# Redesigning a minibinder for piranha cystatin-B-like protein

Our target is the cystatin-B-like protein of Pygocentrus nattereri.

Target sequence: MTTMCSRPNTANQNIQTYCDEVKPRVDSRTGKTHDVFIAKTYITKPGDQTVYLVKVHVGGDTYYHVKLMKNPAALWNKAVLQSTQIGMKLNDPLQF

Starting minibinder: GLSAAEGEEEADRIFDLASRRMPPDADPEIRRASRRLRRLTKRLLRRSGSPRLARSLRRLRRRSRRRGSSPYVILFSADALYRRARARAAAQ

Modelled complex:
């Protein structure tokens, strides 16, 4: 079954904030400290508005697709990292 | 119907499941929030005797085991069940 996704949206400050919150785990898991970590576009998972997939520029022509969860109504108020897909290009589509 | 004690056991099983699946490098803040949510959920079960919350927790545990749900899906789902049950209790 193919998971339907929302159309890509331009990242905003909230999305950048979520990415910044998960960046320490991204750095730890990749073994790199990313001096460039800029959210560009994102989608949300159909049927689950708490799940985001974000295209993050990490320098040069390299992008990551970062999957994270954020629910502002939850008892905690930090985004949590689910996964990171490395080695992506600008035009690689965001897909759940 | 599940008793309050049985509901608390389901809550403990859910939070233990999420803890076992949590990656070792998880943000400490999420672990603290998980422990707080466990305490709040058990307190509500004791005070309200809420069979609906207890049954929902059992269903969540069973579904989460069957699907191999990530710890974050489990925690976000448990949080939603707690918030709904708290709202129901406040309306009484």
């Amino acid at each position: 079954m193919t998971t339907m996704c929302s159309r890509p949206n331009t990242a905003n400050q909230n999305i950048q904030t979520y990415c910044d919150e998960v960046k320490p785990r991204v750095d730890s898991r990749t073994g790199k400290t990313h001096d460039v970590f800029i959210a560009k576009t994102y989608i949300t998972k159909p049927g689950d508005q708490t799940v985001y997939l974000v295209k993050v520029h990490v320098g040069g022509d390299t992008y990551y697709h970062v999957k994270l969860m954020k629910n502002p109504a939850a008892l905690w108020n930090k985004a949590v990292l689910q996964s990171t897909q490395i080695g992506m290009k600008l035009n690689d589509p965001l897909q759940f | 119907g599940l008793s309050a004690a049985e509901g608390e056991e389901e809550a403990d099983r859910i939070f233990d499941l999420a803890s076992r699946r949590m990656p070792p490098d998880a943000d400490p803040e999420i672990r603290r929030a998980s422990r707080r949510l466990r305490r709040l959920t058990k307190r509500l079960l004791r005070r309200s005797g809420s069979p609906r919350l207890a049954r929902s927790l059992r269903r969540l545990r069973r579904r989460s085991r069957r699907r191999g749900s990530s710890p974050y899906v489990i925690l976000f789902s448990a949080d939603a069940l707690y918030r709904r049950a708290r709202a129901r209790a406040a309306a009484q």

Every structure and every effect on binding here comes from computation, not experiment.

## E29Q/Y72H

The E29Q/Y72H variant is predicted to bind more weakly than our starting design. Binder E29, in helix 2, forms a salt bridge with target K78, and Y72, in helix 4, rests against target V80. Glutamine removes the charge and histidine shrinks the ring. Either could matter, and the model cannot place the variant reliably.

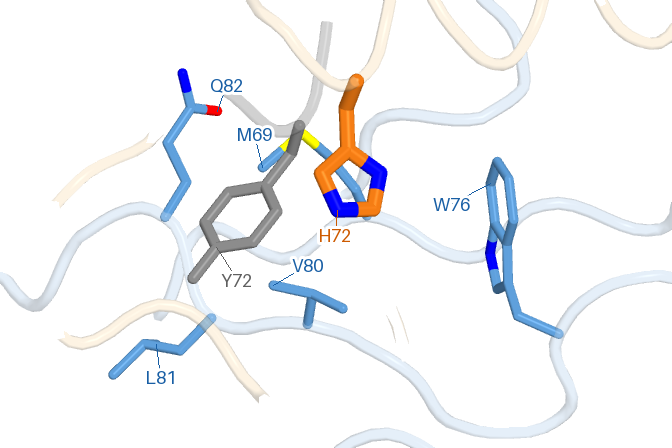
Y72H near target M69, W76 and V80, with the old side chain gray, the new one orange and target residues blue. Dashes in these pictures mark polar contacts in a single prediction; only those that persist from model to model count as bonds in the text.

## A33V/V73M

Next comes A33V/V73M, which makes the binder a worse partner in the prediction. Binder A33, in helix 2, lies against target W76, while V73, in helix 4, just grazes target M69 and Q82. Both swaps add bulk, so crowding is plausible, but the new arrangement is too uncertain to tell.

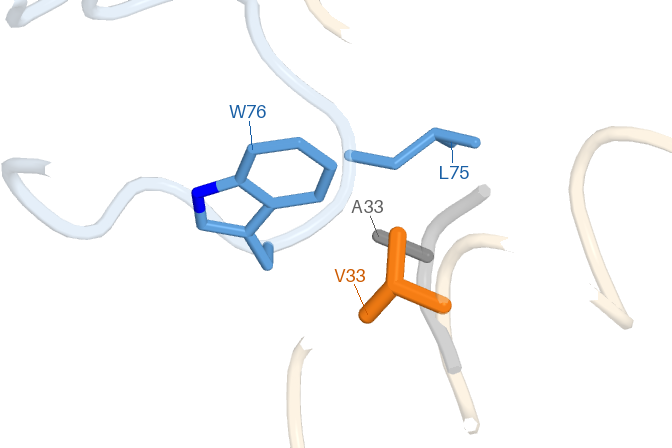
A33V beside target L75 and W76.

## D25E

According to the structural model, D25E decreases binding. This binder loop aspartate pairs with target R29. Glutamate keeps the charge but reaches one carbon farther, and no dependable complex emerges. Perhaps the loop needs the shorter side chain's geometry.

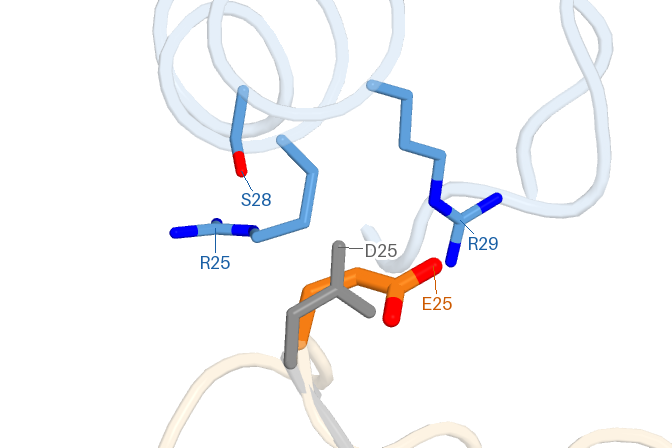
D25E, overlaid on the earlier pose, near target R25, S28 and R29.

## L75V

Predicted affinity after L75V stands below that of the running best. The binder's own L75, in helix 4, touches target W76. Valine branches beside the backbone and suits a helix less well, which may explain why the docking becomes uncertain.

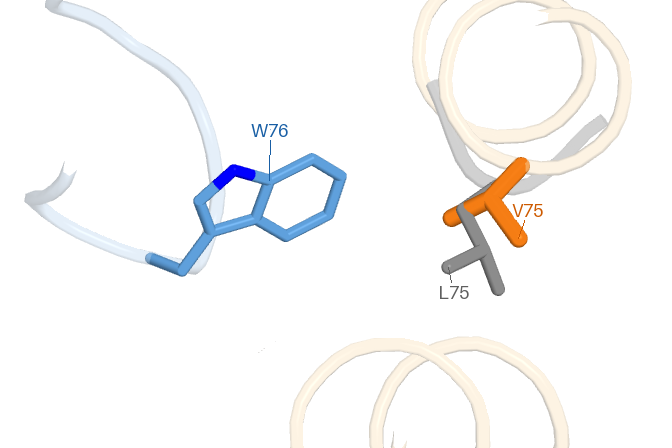
Binder L75V next to target W76.

## A33V/L40I

With A33V/L40I installed, we expect an inferior binder. In helix 2, A33 meets target W76 and L40 meets target L75. Both replacements branch near the backbone and could strain the helix or its fit, though the model offers no trustworthy placement. A33V again has a companion, so we cannot blame it alone.

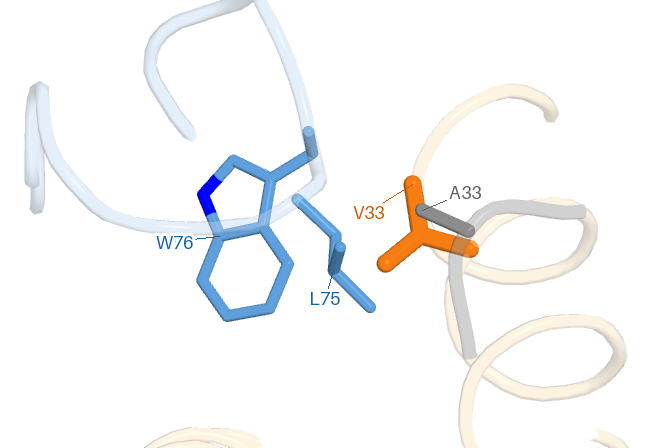
A33V with target L75 and W76.

## Y72E/L75M

In the Y72E/L75M variant, the modelled association is far stronger than in the running best. Where tyrosine touched target V80, binder E72 now forms a salt bridge with target R25 and lies against target W76 and V80. Glutamate seems well suited, offering a charged tip for arginine and a short carbon stem for the nonpolar neighbors. M75 gives up leucine's contact with target W76 and finds no lasting replacement.

The whole binder shifts, too. Its A33 and R36 reach target L75, and its V73 settles against target V80. Meanwhile, binder D25 loses its salt bridge to target R29, and binder D27 loses those to target R25 and K78. The new bridge is an attractive explanation, but the swaps arrive together, and we carry both forward.

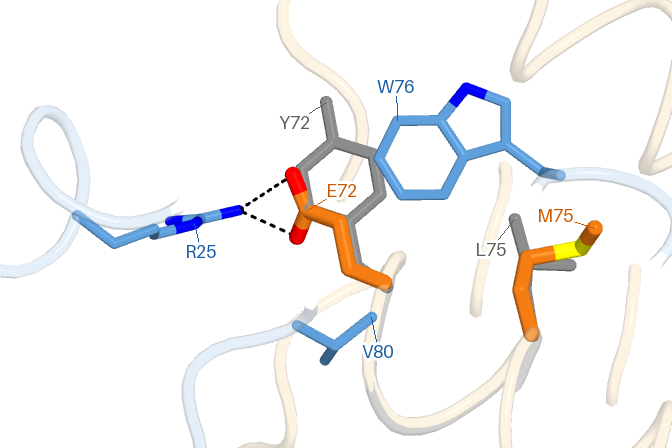
Y72E/L75M among target R25, W76 and V80, with the old binder overlaid on the new pose.

## P71F/V73A

The P71F/V73A variant is a much weaker predicted binder than our new running best. In helix 4, P71 only brushes target R25, and V73 leans on target V80. Phenylalanine replaces a rigid proline with a bulky ring, while alanine trims a nonpolar contact. Either might account for the poorly defined complex.

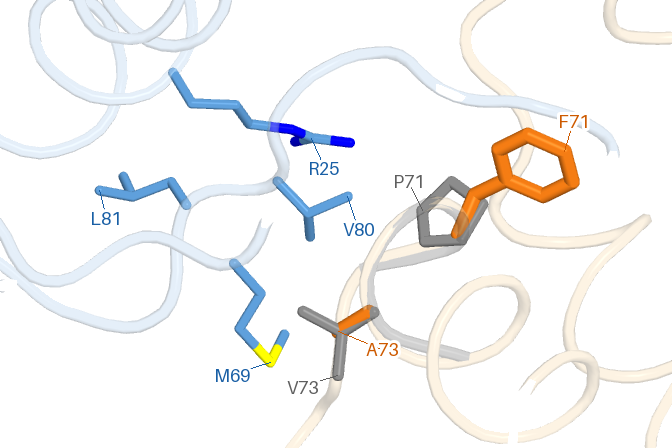
P71F/V73A, overlaid on the earlier pose, near target R25, M69, V80 and L81.

## R13A/R67S

Take R13A/R67S, which leaves the binder holding the target about as well in the model. These positions, in helices 1 and 3, make no persistent target contact before or after, which probably explains the indifference. We keep the arginines.

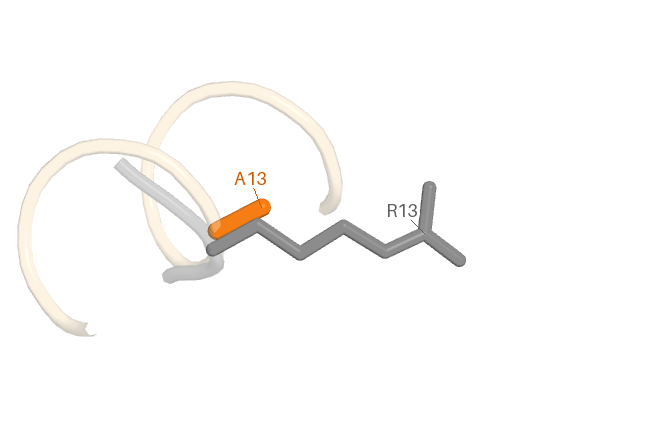
R13A, with no target residue close enough to draw.

## S64A

The model suggests that S64A leaves binding essentially unaffected. Neither serine nor alanine at this helix 3 position engages the target steadily, and the running best stays as it is.

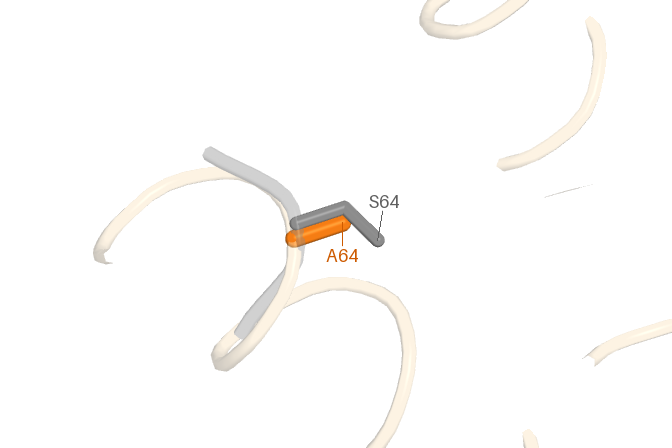
S64A, with no target residue within drawing range.

## I30L/S64A

After I30L/S64A, computed affinity stands above that of the running best. Since S64A alone makes little difference, I30L is the likely source. Both isoleucine and leucine at this helix 2 position touch target W76, so the contacts don't explain the gain. Leucine may fit the ring, or the helix, more comfortably. Both swaps stay.

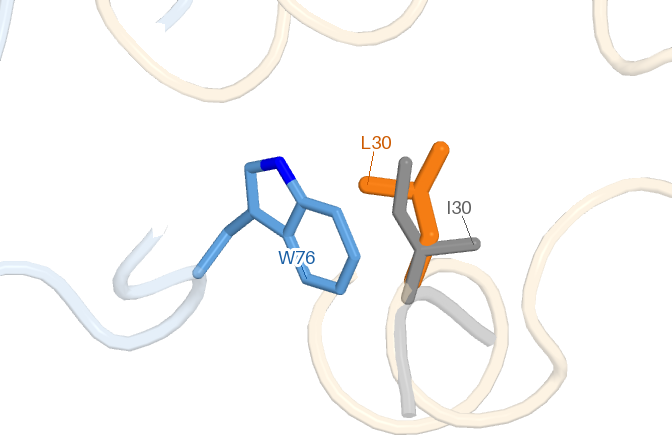
I30L against target W76.

## M75Q

Install M75Q, and we have a superior binder, by prediction. Methionine had no stable target contact, and glutamine only skims target L75 and W76. Elsewhere, though, binder D27 gains a hydrogen bond to target W76, and binder R83 gains one to the backbone of target A73. The benefit may be indirect, with a neutral polar side chain at the interface's edge letting other residues settle. We keep Q75.

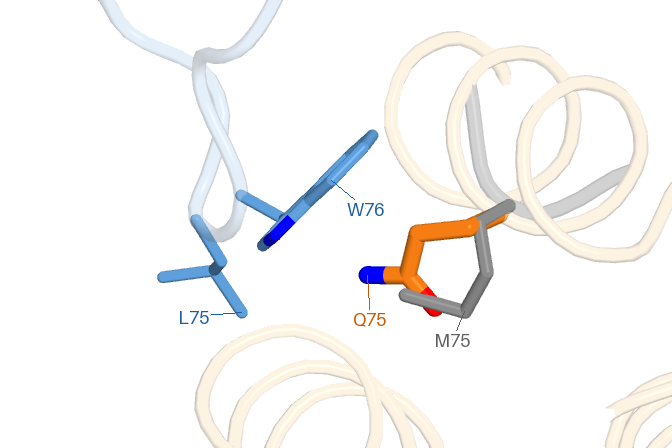
Binder M75Q beside target L75 and W76.

## A33I/Q75E

In the A33I/Q75E variant, the predicted grip is far weaker than in the running best. Binder I33 still touches target L75 and W76, as alanine did, but E75 loses glutamine's light contacts with them. Binder D27 loses its hydrogen bond, R36 leaves target L75, and E72 leaves target V80.

New contacts, from binder F76 to target Q49 and a salt bridge from binder R84 to target D48, evidently don't compensate. Extra bulk or extra charge could be displacing the binder.

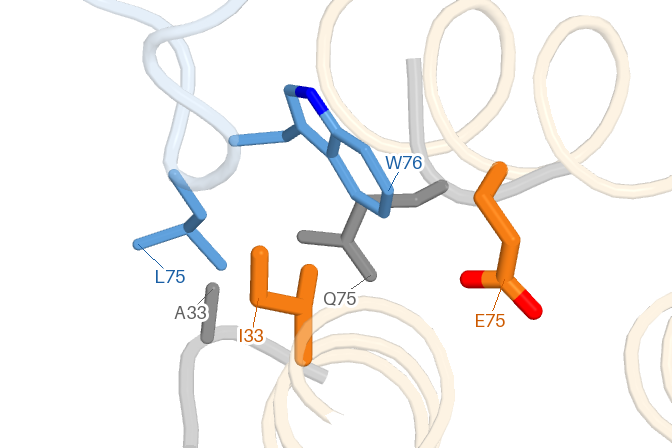
A33I/Q75E around target L75 and W76.

## L37V/R83K

The L37V/R83K variant should be a much weaker binder than the running best, the model says. Binder L37, in helix 2, contacts target L75. Binder R83, in helix 4, lies along target A73 and hydrogen-bonds to its backbone. Valine has less reach, and lysine lacks arginine's broad hydrogen-bonding head. The swaps look conservative, yet together they leave the binder's position unresolved.

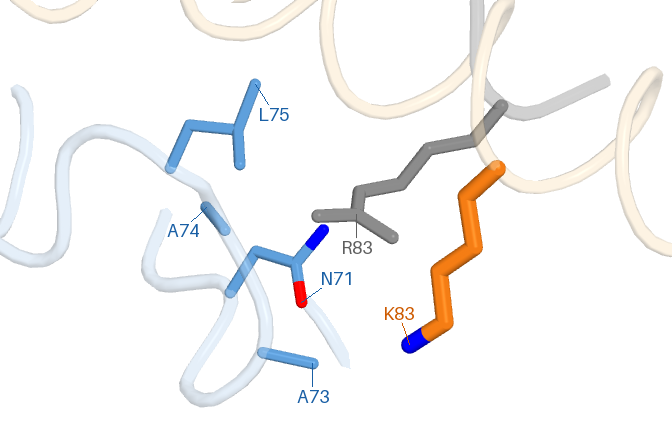
R83K near target N71, A73, A74 and L75.

## F76G/D79W

Now F76G/D79W, which makes the binder's predicted hold far worse. In helix 4, F76 spreads across target M69, K70, N71 and V80, while D79 touches target A74 and hydrogen-bonds to the backbone of target L75. Glycine removes the ring and can loosen a helix, and tryptophan replaces a small hydrogen-bond acceptor with bulk. Either could explain why no convincing complex appears.

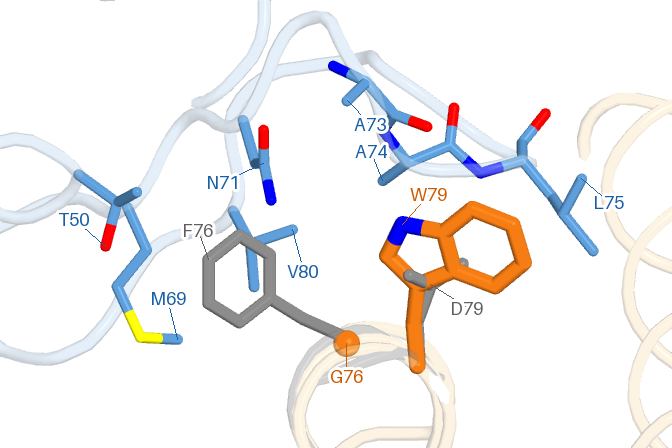
F76G/D79W, overlaid on the earlier pose, near target M69, N71, A74, L75 and V80.

## L30I/D79Q

According to the model, L30I/D79Q sharply decreases binding. L30I undoes our leucine against target W76. Glutamine at binder 79 is longer than aspartate and uncharged, so it may serve the backbone of target L75 poorly. The placement is unreliable, and we cannot separate the two effects.

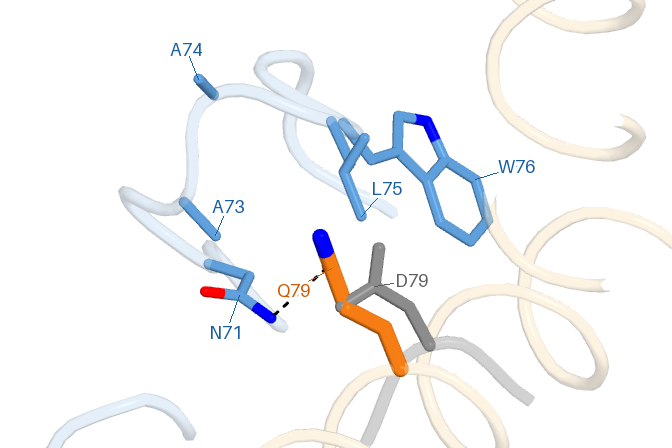
D79Q beside target A73, A74, L75 and W76.

## L40K/E72I

Expected affinity after L40K/E72I falls far below that of the running best. Binder L40 by now scarcely reaches target L75, and lysine adds a positive charge there. Isoleucine at binder 72 cannot form glutamate's salt bridge with target R25. That loss is a reasonable suspect, although this pair, with no clear binding mode, doesn't isolate it.

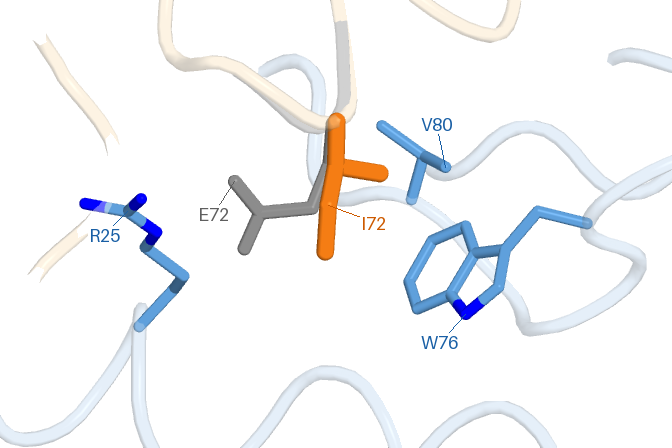
E72I, overlaid on the earlier pose, near target R25, W76 and V80.

## E72F

With E72F installed, the prediction is a far inferior binder, with no settled position on the target. Here a single swap changes position 72. Phenylalanine could in principle cover target W76 and V80, but it is bulky and has no charge for target R25. We infer that nonpolar contact cannot replace that salt bridge.

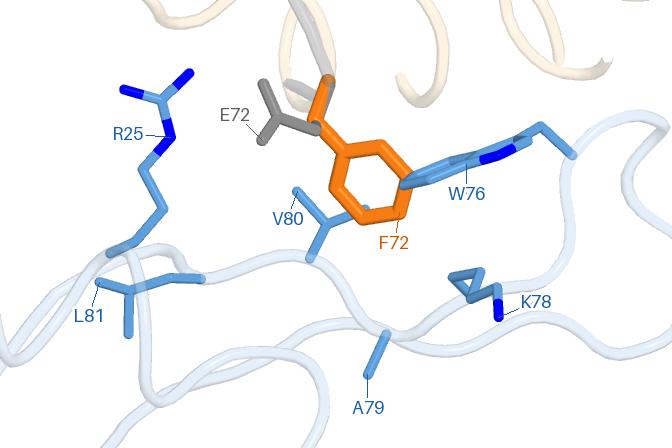
E72F, overlaid on the earlier pose, among target R25, W76, K78 and V80.

## D79Y

In the D79Y variant, computed binding is much weaker than in the running best. Aspartate sits against target A74 and accepts a hydrogen bond from the backbone of target L75. With tyrosine, the model finds no credible arrangement. Tryptophan and glutamine also appear in losing designs, suggesting that this spot calls for a short, charged acceptor.

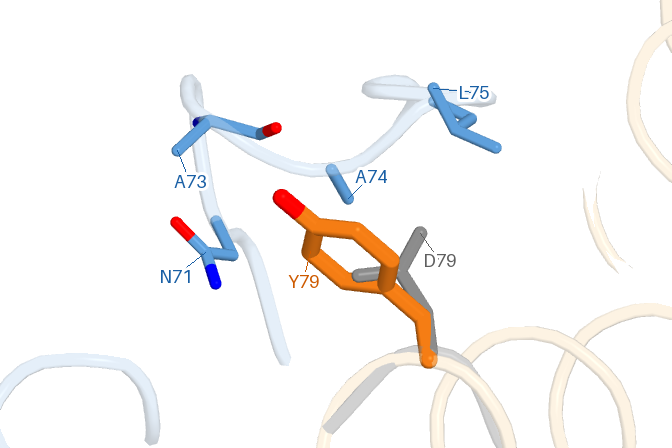
D79Y near target N71, A73, A74 and L75.

## What this target wants

Our best design carries I30L, S64A, Y72E and L75Q. It is predicted to bind far better than the start, with a confidently modelled interface.

Final sequence: GLSAAEGEEEADRIFDLASRRMPPDADPELRRASRRLRRLTKRLLRRSGSPRLARSLRRLRRRARRRGSSPEVIQFSADALYRRARARAAAQ

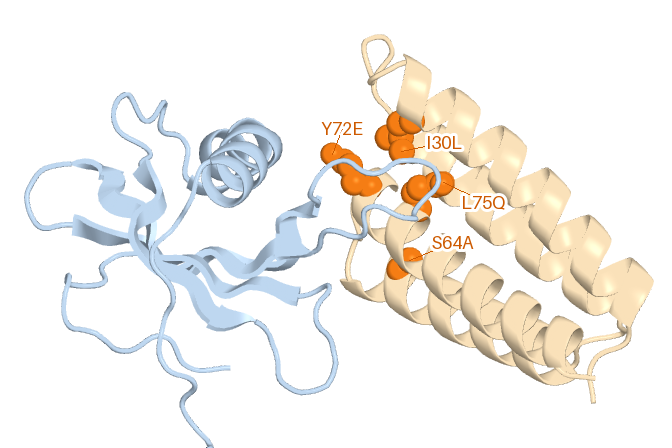
The final complex, with the target pale blue, the binder pale orange and side chains that differ from the start as orange spheres.

The predictions favor nonpolar contacts around the target's exposed loop residues L75 and W76. Binder helix 2 supplies them through leucine at 30, a small alanine at 33, and R36 and L37, while loop residue D27 hydrogen-bonds to target W76.

On binder helix 4, they favor glutamate at 72 for target R25, valine at 73 for target V80, and phenylalanine at 76 across target M69 to N71. Aspartate at 79 and arginine at 83 engage the target's loop backbone, and neutral glutamine suits 75. Binder positions 13, 64 and 67 appear tolerant.

The clearest predicted warnings are against a hydrophobic replacement for E72 and a bulky one for D79. Enlarging A33, charging position 75, or trimming L37, V73, F76 or R83 also looks risky, though that evidence comes only from paired swaps.